Engineer: The target is a bacterial DUF1287 domain-containing protein: MCGTASLTRQLQAQPILNMQPGDVLIRGGFPGHAVIVMDMAENAAGEKIYLLAQSYMPAQDIHILNNPNNKTMSPWYVLNNQDDIQTPEYFFTKEQLKTW

The starting nanobody, numbered sequentially along its chain, is: QVQLQESGGGLVQAGGSLRLSCAASGTILSEVPTGWYRQAPGKERELVASILAGGSTFYADSVKGRFTISRDNAKNTVYLQMNSLKPEDTAVYYCAVIIISGSGRYGADYYWGQGTQVTVSS

Predicted starting complex, target first:
């Protein structure tokens, strides 16, 4: 279909704290990469966690990405507006969250 | 091989309570995140509650305050206490664990139980 640069032009910026399932993290450089927000949940204090996924080649299943920076919570990521998002192969900045 | 067996579903009137159980073998529930998911007819499967290896608990907004996830490590079993049930809670409830699979340093997959039906009548 389209490369990640083309998808970036079709999506709208989403403030990181407004993240919702179905949003995407995209880096549209060379080479471009995208992951999707799969699940979200929160605790009593309002702390939110999320899962990220991408398809492996060949694209038969969507696989959940481990969180390499937090082995205790992996594969869950903690939603915050302070840190970049490190996945196993790439990091994403909070400005790279897009919604449809 | 990971096996998950849900139990405790059934028919209940609105306002009632049910407690679901998920007994696991082939994985140690205190070492992986475990969750309850549900799927209503015509809808996508959605996360209801999660308990992390360290015991921290997280909930979907629609059930917060009404449902409680817990774990008994000695029995290798996770529970979902469902209170103040509503017709909208009607669904098949699935237990799932998320485990690193396949390709080494990244990638995890869900492992699912067979599901237990919860029906909430008005």
């Amino acid at each position: 279909m389209c490369g990640t640069a083309s998808l970036t032009r079709q999506l709208q910026a989403q403030p990181i704290l407004n993240m919702q399932p179905g949003d995407v993290l995209i880096r549209g450089g060379f080479p471009g990469h995208a992951v999707i927000v799969m699940d979200m949940a929160e605790n009593a204090a309002g702390e939110k966690i999320y899962l990220l996924a991408q398809s492996y080649m060949p694209a038969q299943d969507i696989h959940i990405l481990n969180n390499p920076n937090n082995k205790t919570m992996s594969p869950w990521y903690v939603l915050n507006n302070q840190d970049d998002i490190q996945t196993p192969e790439y990091f994403f900045t909070k400005e790279q969250l897009k919604t449809w | 091989q990971v096996q998950l067996q849900e139990s405790g579903g059934g028919l209940v009137q609105a306002g009632g309570s049910l407690r679901l159980s998920c007994a696991a073998s082939g994985t140690i529930l205190s070492e992986v995140p475990t969750g309850w998911y549900r799927q209503a007819p015509g809808k996508e499967r959605e996360l209801v509650a999660s308990i992390l290896a360290g015991g921290s608990t997280f909930y979907a907004d629609s059930v917060k305050g009404r449902f409680t996830i817990s774990r008994d490590n000695a029995k290798n079993t996770v529970y979902l206490q469902m209170n103040s049930l509503k017709p909208e809670d009607t669904a098949v409830y699935y237990c799932a664990v998320i485990i690193i699979s396949g390709s080494g340093r990244y990638g995890a997959d869900y492992y699912w139980g067979q599901g237990t039906q919860v029906t909430v009548s008005s």

Analyst: All structures and effects on binding here are computed predictions, and none is measured.

Engineer: What does P33G do in the binder's CDR1?

Analyst: Computed binding stays about level. Pro33 rests against the target's Trp76, while glycine makes no stable contact, so the proline ring appears dispensable. The starting design remains the current lead.

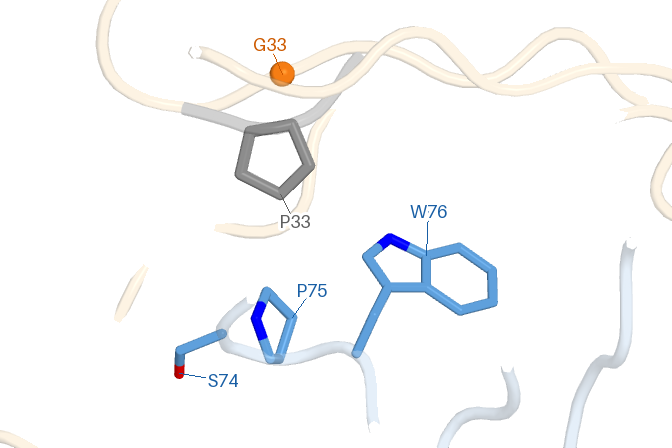
P33G beside target Ser74, Pro75 and Trp76, with the old side chain in gray, the new in orange and target residues in blue. Each close-up shows one of several predicted models, with close polar atoms joined by dashes; some don't hold up in repeat predictions, and the text doesn't count them.

Engineer: And L52G, in CDR2?

Analyst: Computed binding goes down. Leu52 lies against the target's Met73 and Trp76, and glycine has no side chain to cover them. Lost hydrophobic contact is a plausible cause, though the mutant cannot be placed reliably on the target.

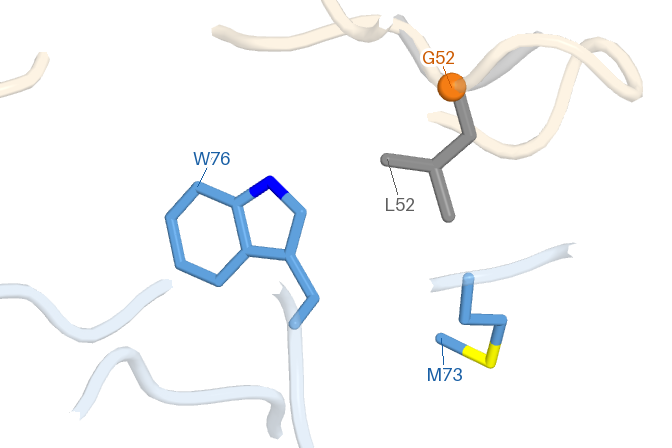
L52G overlaid on the earlier design's pose, with target Met73 and Trp76.

Engineer: What about F58W, also in CDR2?

Analyst: It lowers computed binding. Phe58 fits against target Ala41, Glu42, Asn43 and Ile49. Tryptophan may be too bulky there, but the mutant's placement is too uncertain to tell.

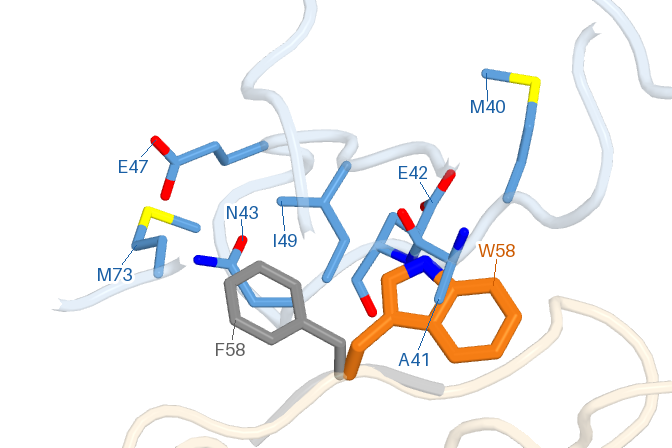
F58W overlaid on the earlier design's pose, near target Ala41, Glu42, Asn43 and Ile49.

Engineer: How does L52I fare?

Analyst: Computed binding is essentially unchanged, so the current lead stays. Isoleucine keeps the contact with target Met73 but loses Trp76, while the binder's Phe58 picks up Met73. A hydrophobic side chain of leucine's size seems an adequate substitute.

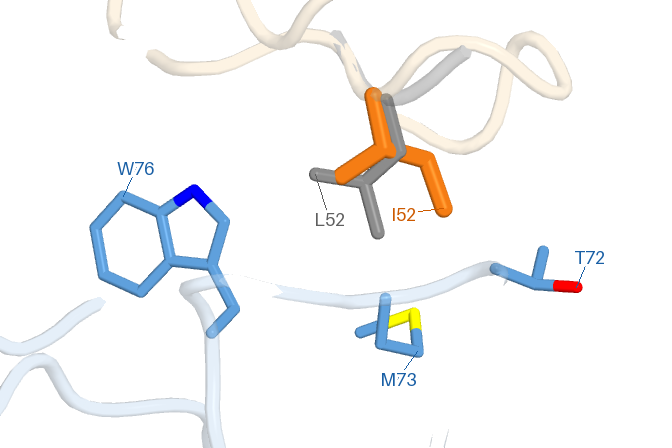
L52I with target Thr72, Met73 and Trp76.

Engineer: What happens with Y110Q, in CDR3?

Analyst: Computed binding goes up sharply, and this mutant becomes the current lead. Tyr110 hydrogen-bonds to target Asp39 and touches Ile64; glutamine keeps only the Ile64 contact. Elsewhere, binder Ile98 gains contact with target Leu51 and binder Ala108 with target Ile64, while binder Lys64 stops packing against target Glu42. Removing the bulky ring may let CDR3 settle onto the hydrophobic surface, outweighing the lost hydrogen bond.

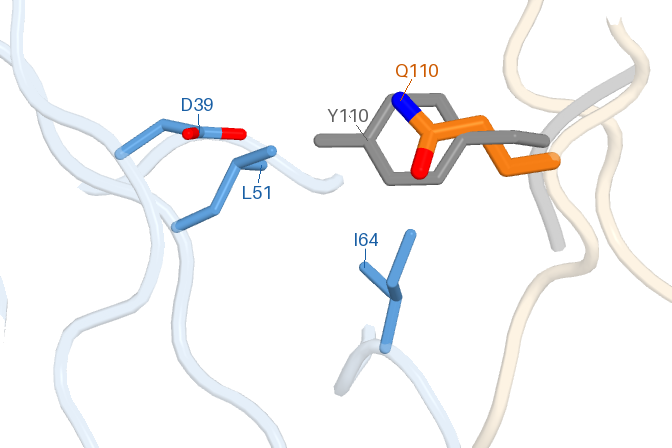
Y110Q with target Asp39, Leu51 and Ile64.

Engineer: And I100D, in the same loop?

Analyst: Computed binding goes up, making I100D/Y110Q the current lead. Ile100 only grazes the target's Asn66, whereas aspartate hydrogen-bonds to it. A carboxylate can accept a bond from that amide, which probably suits this polar spot better than a hydrocarbon does.

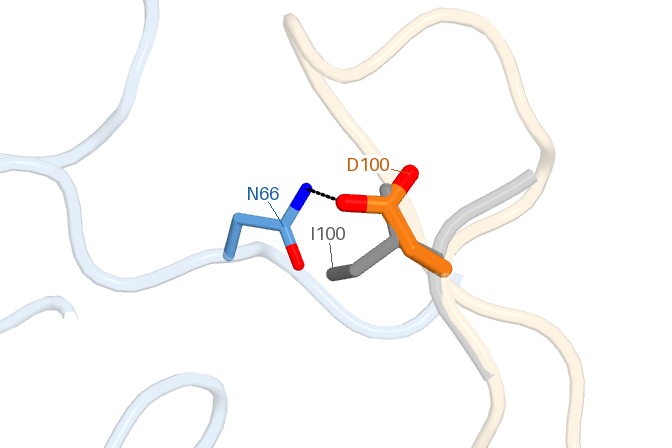
I100D with target Asn66.

Engineer: What does G107Y do in CDR3?

Analyst: It raises computed binding, and the current lead is now I100D/G107Y/Y110Q. Gly107 just brushes target Ile64 and Asn66. Tyrosine lies against target His63 and Leu65, and its backbone hydrogen-bonds to Asn66. The ring likely buries more surface, and replacing a flexible glycine may also steady the loop.

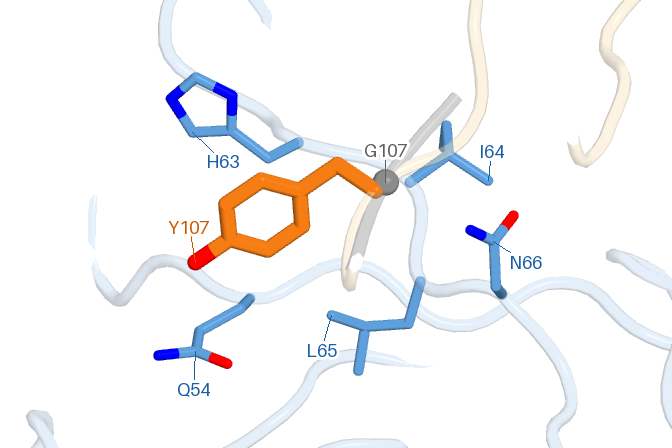
G107Y with target His63, Ile64, Leu65 and Asn66.

Engineer: How about T57E, in CDR2?

Analyst: Computed binding hardly moves, and the mutation is not kept. Thr57 skims target Asn43, and glutamate only skims Glu42 and Asn43. The position seems too peripheral for the added charge to matter.

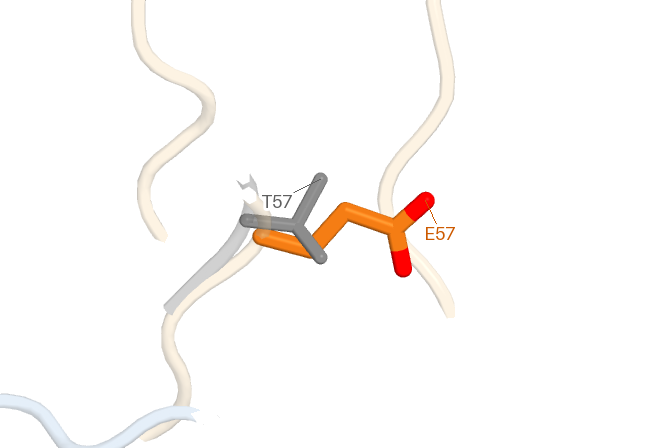
T57E in the binder, with no target residue near enough to draw.

Engineer: What comes of Y107F?

Analyst: Computed binding holds steady, so Tyr107 stays. Phenylalanine preserves the contacts with target His63 and Leu65 and the backbone bond to Asn66, and also reaches Gln54. This suggests that the tyrosine hydroxyl contributes little.

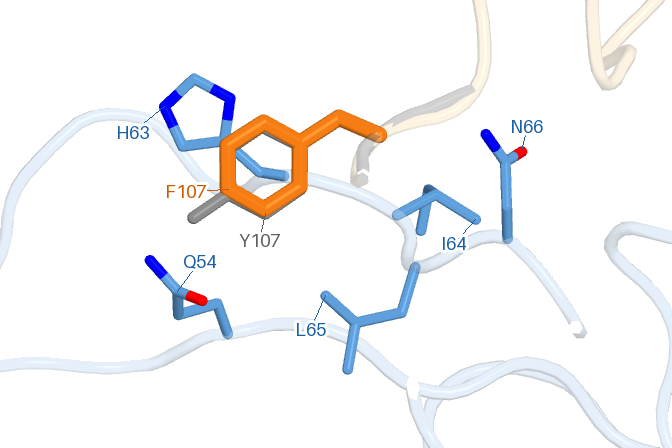
Y107F with target Gln54, His63, Leu65 and Asn66.

Engineer: And R105G, nearby in CDR3?

Analyst: There is no real change in computed binding, and the current lead keeps Arg105. Its hydrogen bond to target Asn66 comes from the backbone, and glycine makes it too. That probably explains why the long, charged side chain can go.

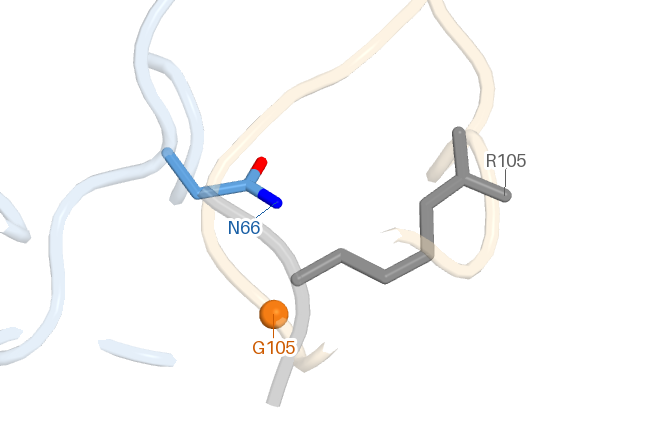
R105G with target Asn66.

Engineer: Back in CDR2, what does L52F do?

Analyst: Computed binding goes down steeply. Phenylalanine keeps leucine's contacts with target Met73 and Trp76 and adds Ile49. Binder Phe58 gains target Met73, but binder Ile98 loses target Ile64. The larger ring may shift the binder at CDR3's expense, so extra local contact need not mean a better fit.

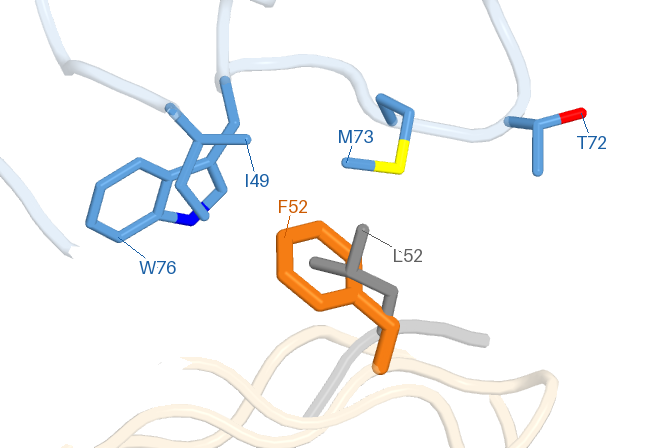
L52F with target Ile49, Met73 and Trp76.

Engineer: How does F58Y compare with the current lead?

Analyst: Computed binding is about the same, so Phe58 stays. Tyrosine retains the contacts with target Ala41, Glu42, Asn43 and Ile49, and also touches and hydrogen-bonds to Glu47. That bond may only repay the cost of taking water away from the polar groups.

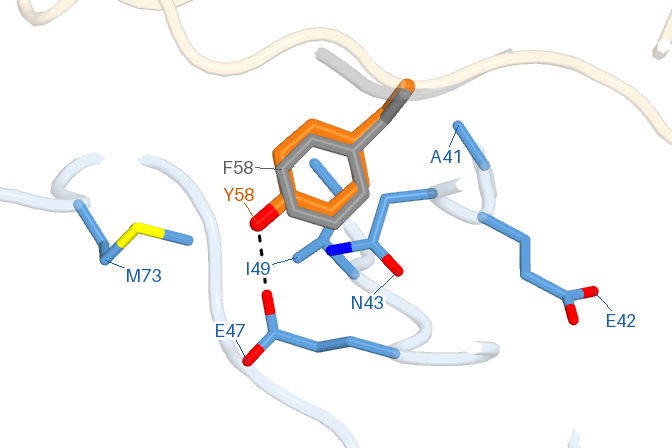
F58Y with target Ala41, Glu42, Asn43, Glu47 and Ile49.

Engineer: And F58L?

Analyst: Computed binding drops a long way. Leucine still meets target Glu42, Asn43 and Ile49, but trades Ala41 for Trp76, and the binder's Pro33 loses its own contact with Trp76. With tyrosine tolerated and tryptophan disfavored, this stretch of target strand seems to prefer a flat, six-membered ring.

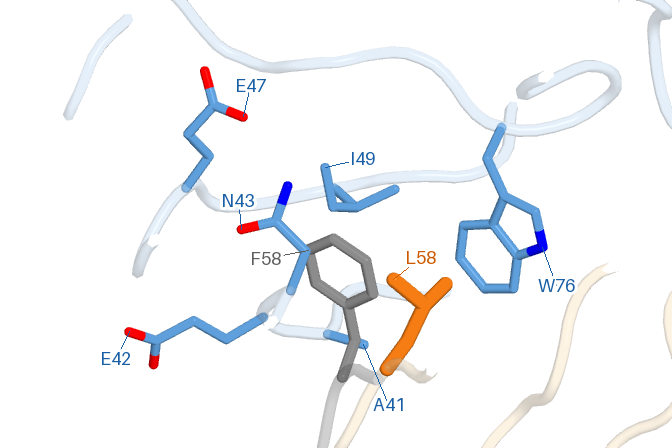
F58L with target Ala41, Glu42, Asn43, Ile49 and Trp76.

Engineer: What is the effect of T57Q?

Analyst: It leaves computed binding roughly where it is, and Thr57 is retained. Like threonine, glutamine makes only glancing contact with target Asn43, again suggesting a position at the rim of the interface.

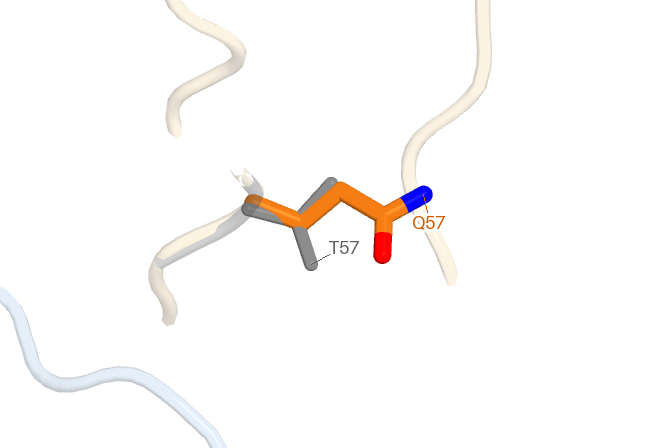
T57Q in the binder, with no target residue near enough to draw.

Engineer: What about A108L, in CDR3?

Analyst: Computed binding goes down by a large margin. Ala108 pairs its backbone with that of target Ile64, nestles against Ile64 and Pro75, and makes a backbone hydrogen bond to Asn66. Leucine keeps the backbone pairing and Pro75 but loses the rest. The binder's Tyr107 also loses its bond to Asn66, and Pro33 comes off target Trp76.

New contacts from binder Phe58, Lys64 and Tyr107 to target Met73, Glu42 and Glu89, respectively, evidently do not compensate. The larger side chain probably pushes the loop out of position.

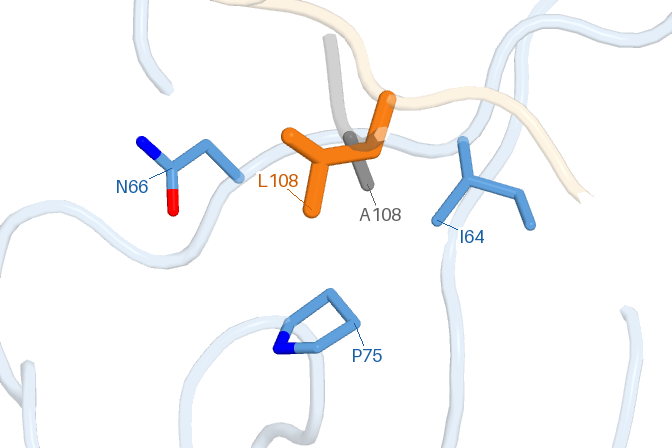
A108L with target Ile64, Asn66 and Pro75.

Engineer: How does D100L turn out?

Analyst: It brings computed binding down. In the current lead, Asp100 sits against target Asn66 and Ser74, with its hydrogen bond now going to Ser74. Leucine's side chain cannot form that bond and scarcely reaches Asn66. It resembles the original isoleucine, supporting a preference for a polar partner here.

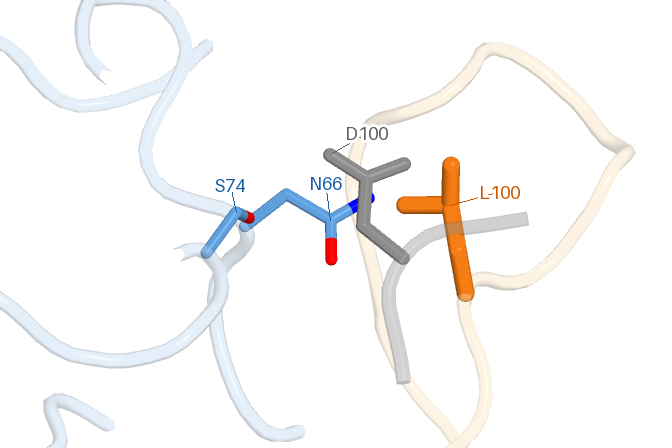
D100L with target Asn66 and Ser74.

Engineer: And A108H?

Analyst: Computed binding falls, so Ala108 stays. Histidine keeps the backbone pairing with target Ile64 and touches Asn66 and Pro75, but loses the packing against Ile64 and the hydrogen bond to Asn66. Crowding is again plausible, although size alone does not explain why leucine costs more.

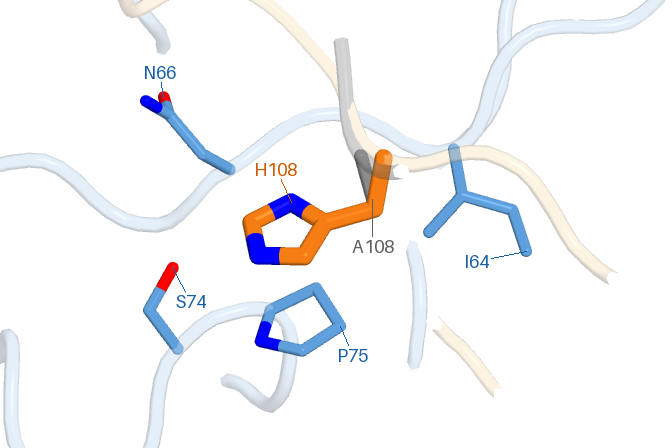
A108H with target Ile64, Asn66, Ser74 and Pro75.

Engineer: Which design comes out best overall?

Analyst: It is I100D/G107Y/Y110Q, with computed binding far above the start and a confidently predicted interface. Its sequence is: QVQLQESGGGLVQAGGSLRLSCAASGTILSEVPTGWYRQAPGKERELVASILAGGSTFYADSVKGRFTISRDNAKNTVYLQMNSLKPEDTAVYYCAVIIDSGSGRYYADQYWGQGTQVTVSS

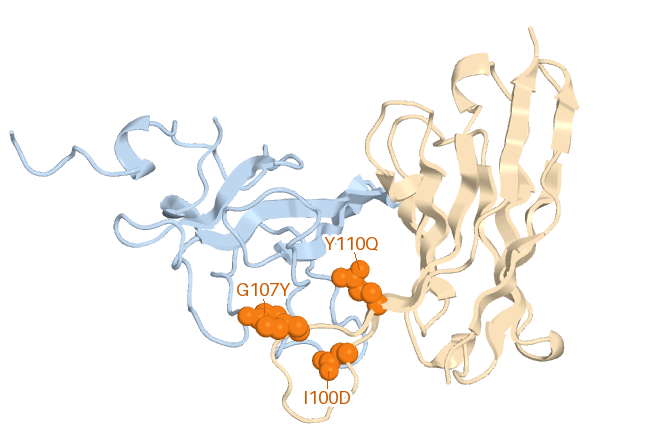
The whole final complex, with the target in pale blue, the binder in pale orange and the I100D/G107Y/Y110Q side chains as orange spheres.

Engineer: What does this target want from a binder?

Analyst: The predictions favor a CDR3 that lies closely along target His63 to Asn66, held by backbone hydrogen bonds from binder residues 105 to 108. In that loop they favor aspartate over hydrophobic residues at 100, an aromatic ring at 107, a small alanine at 108 and glutamine over tyrosine at 110.

In CDR2, they favor leucine or isoleucine at 52, beside target Met73, and phenylalanine or tyrosine at 58, over target Ala41 to Asn43 and Ile49. Binder Tyr37 and Leu47 also meet target Asp39, and binder Tyr59 and Lys64 bond to target Glu42, but no mutant probes them. Binder positions 33, 57 and 105 tolerate the substitutions tried.

The changes to avoid, according to the predictions, are glycine or phenylalanine at 52, leucine or tryptophan at 58, leucine at 100 and bulky side chains at 108.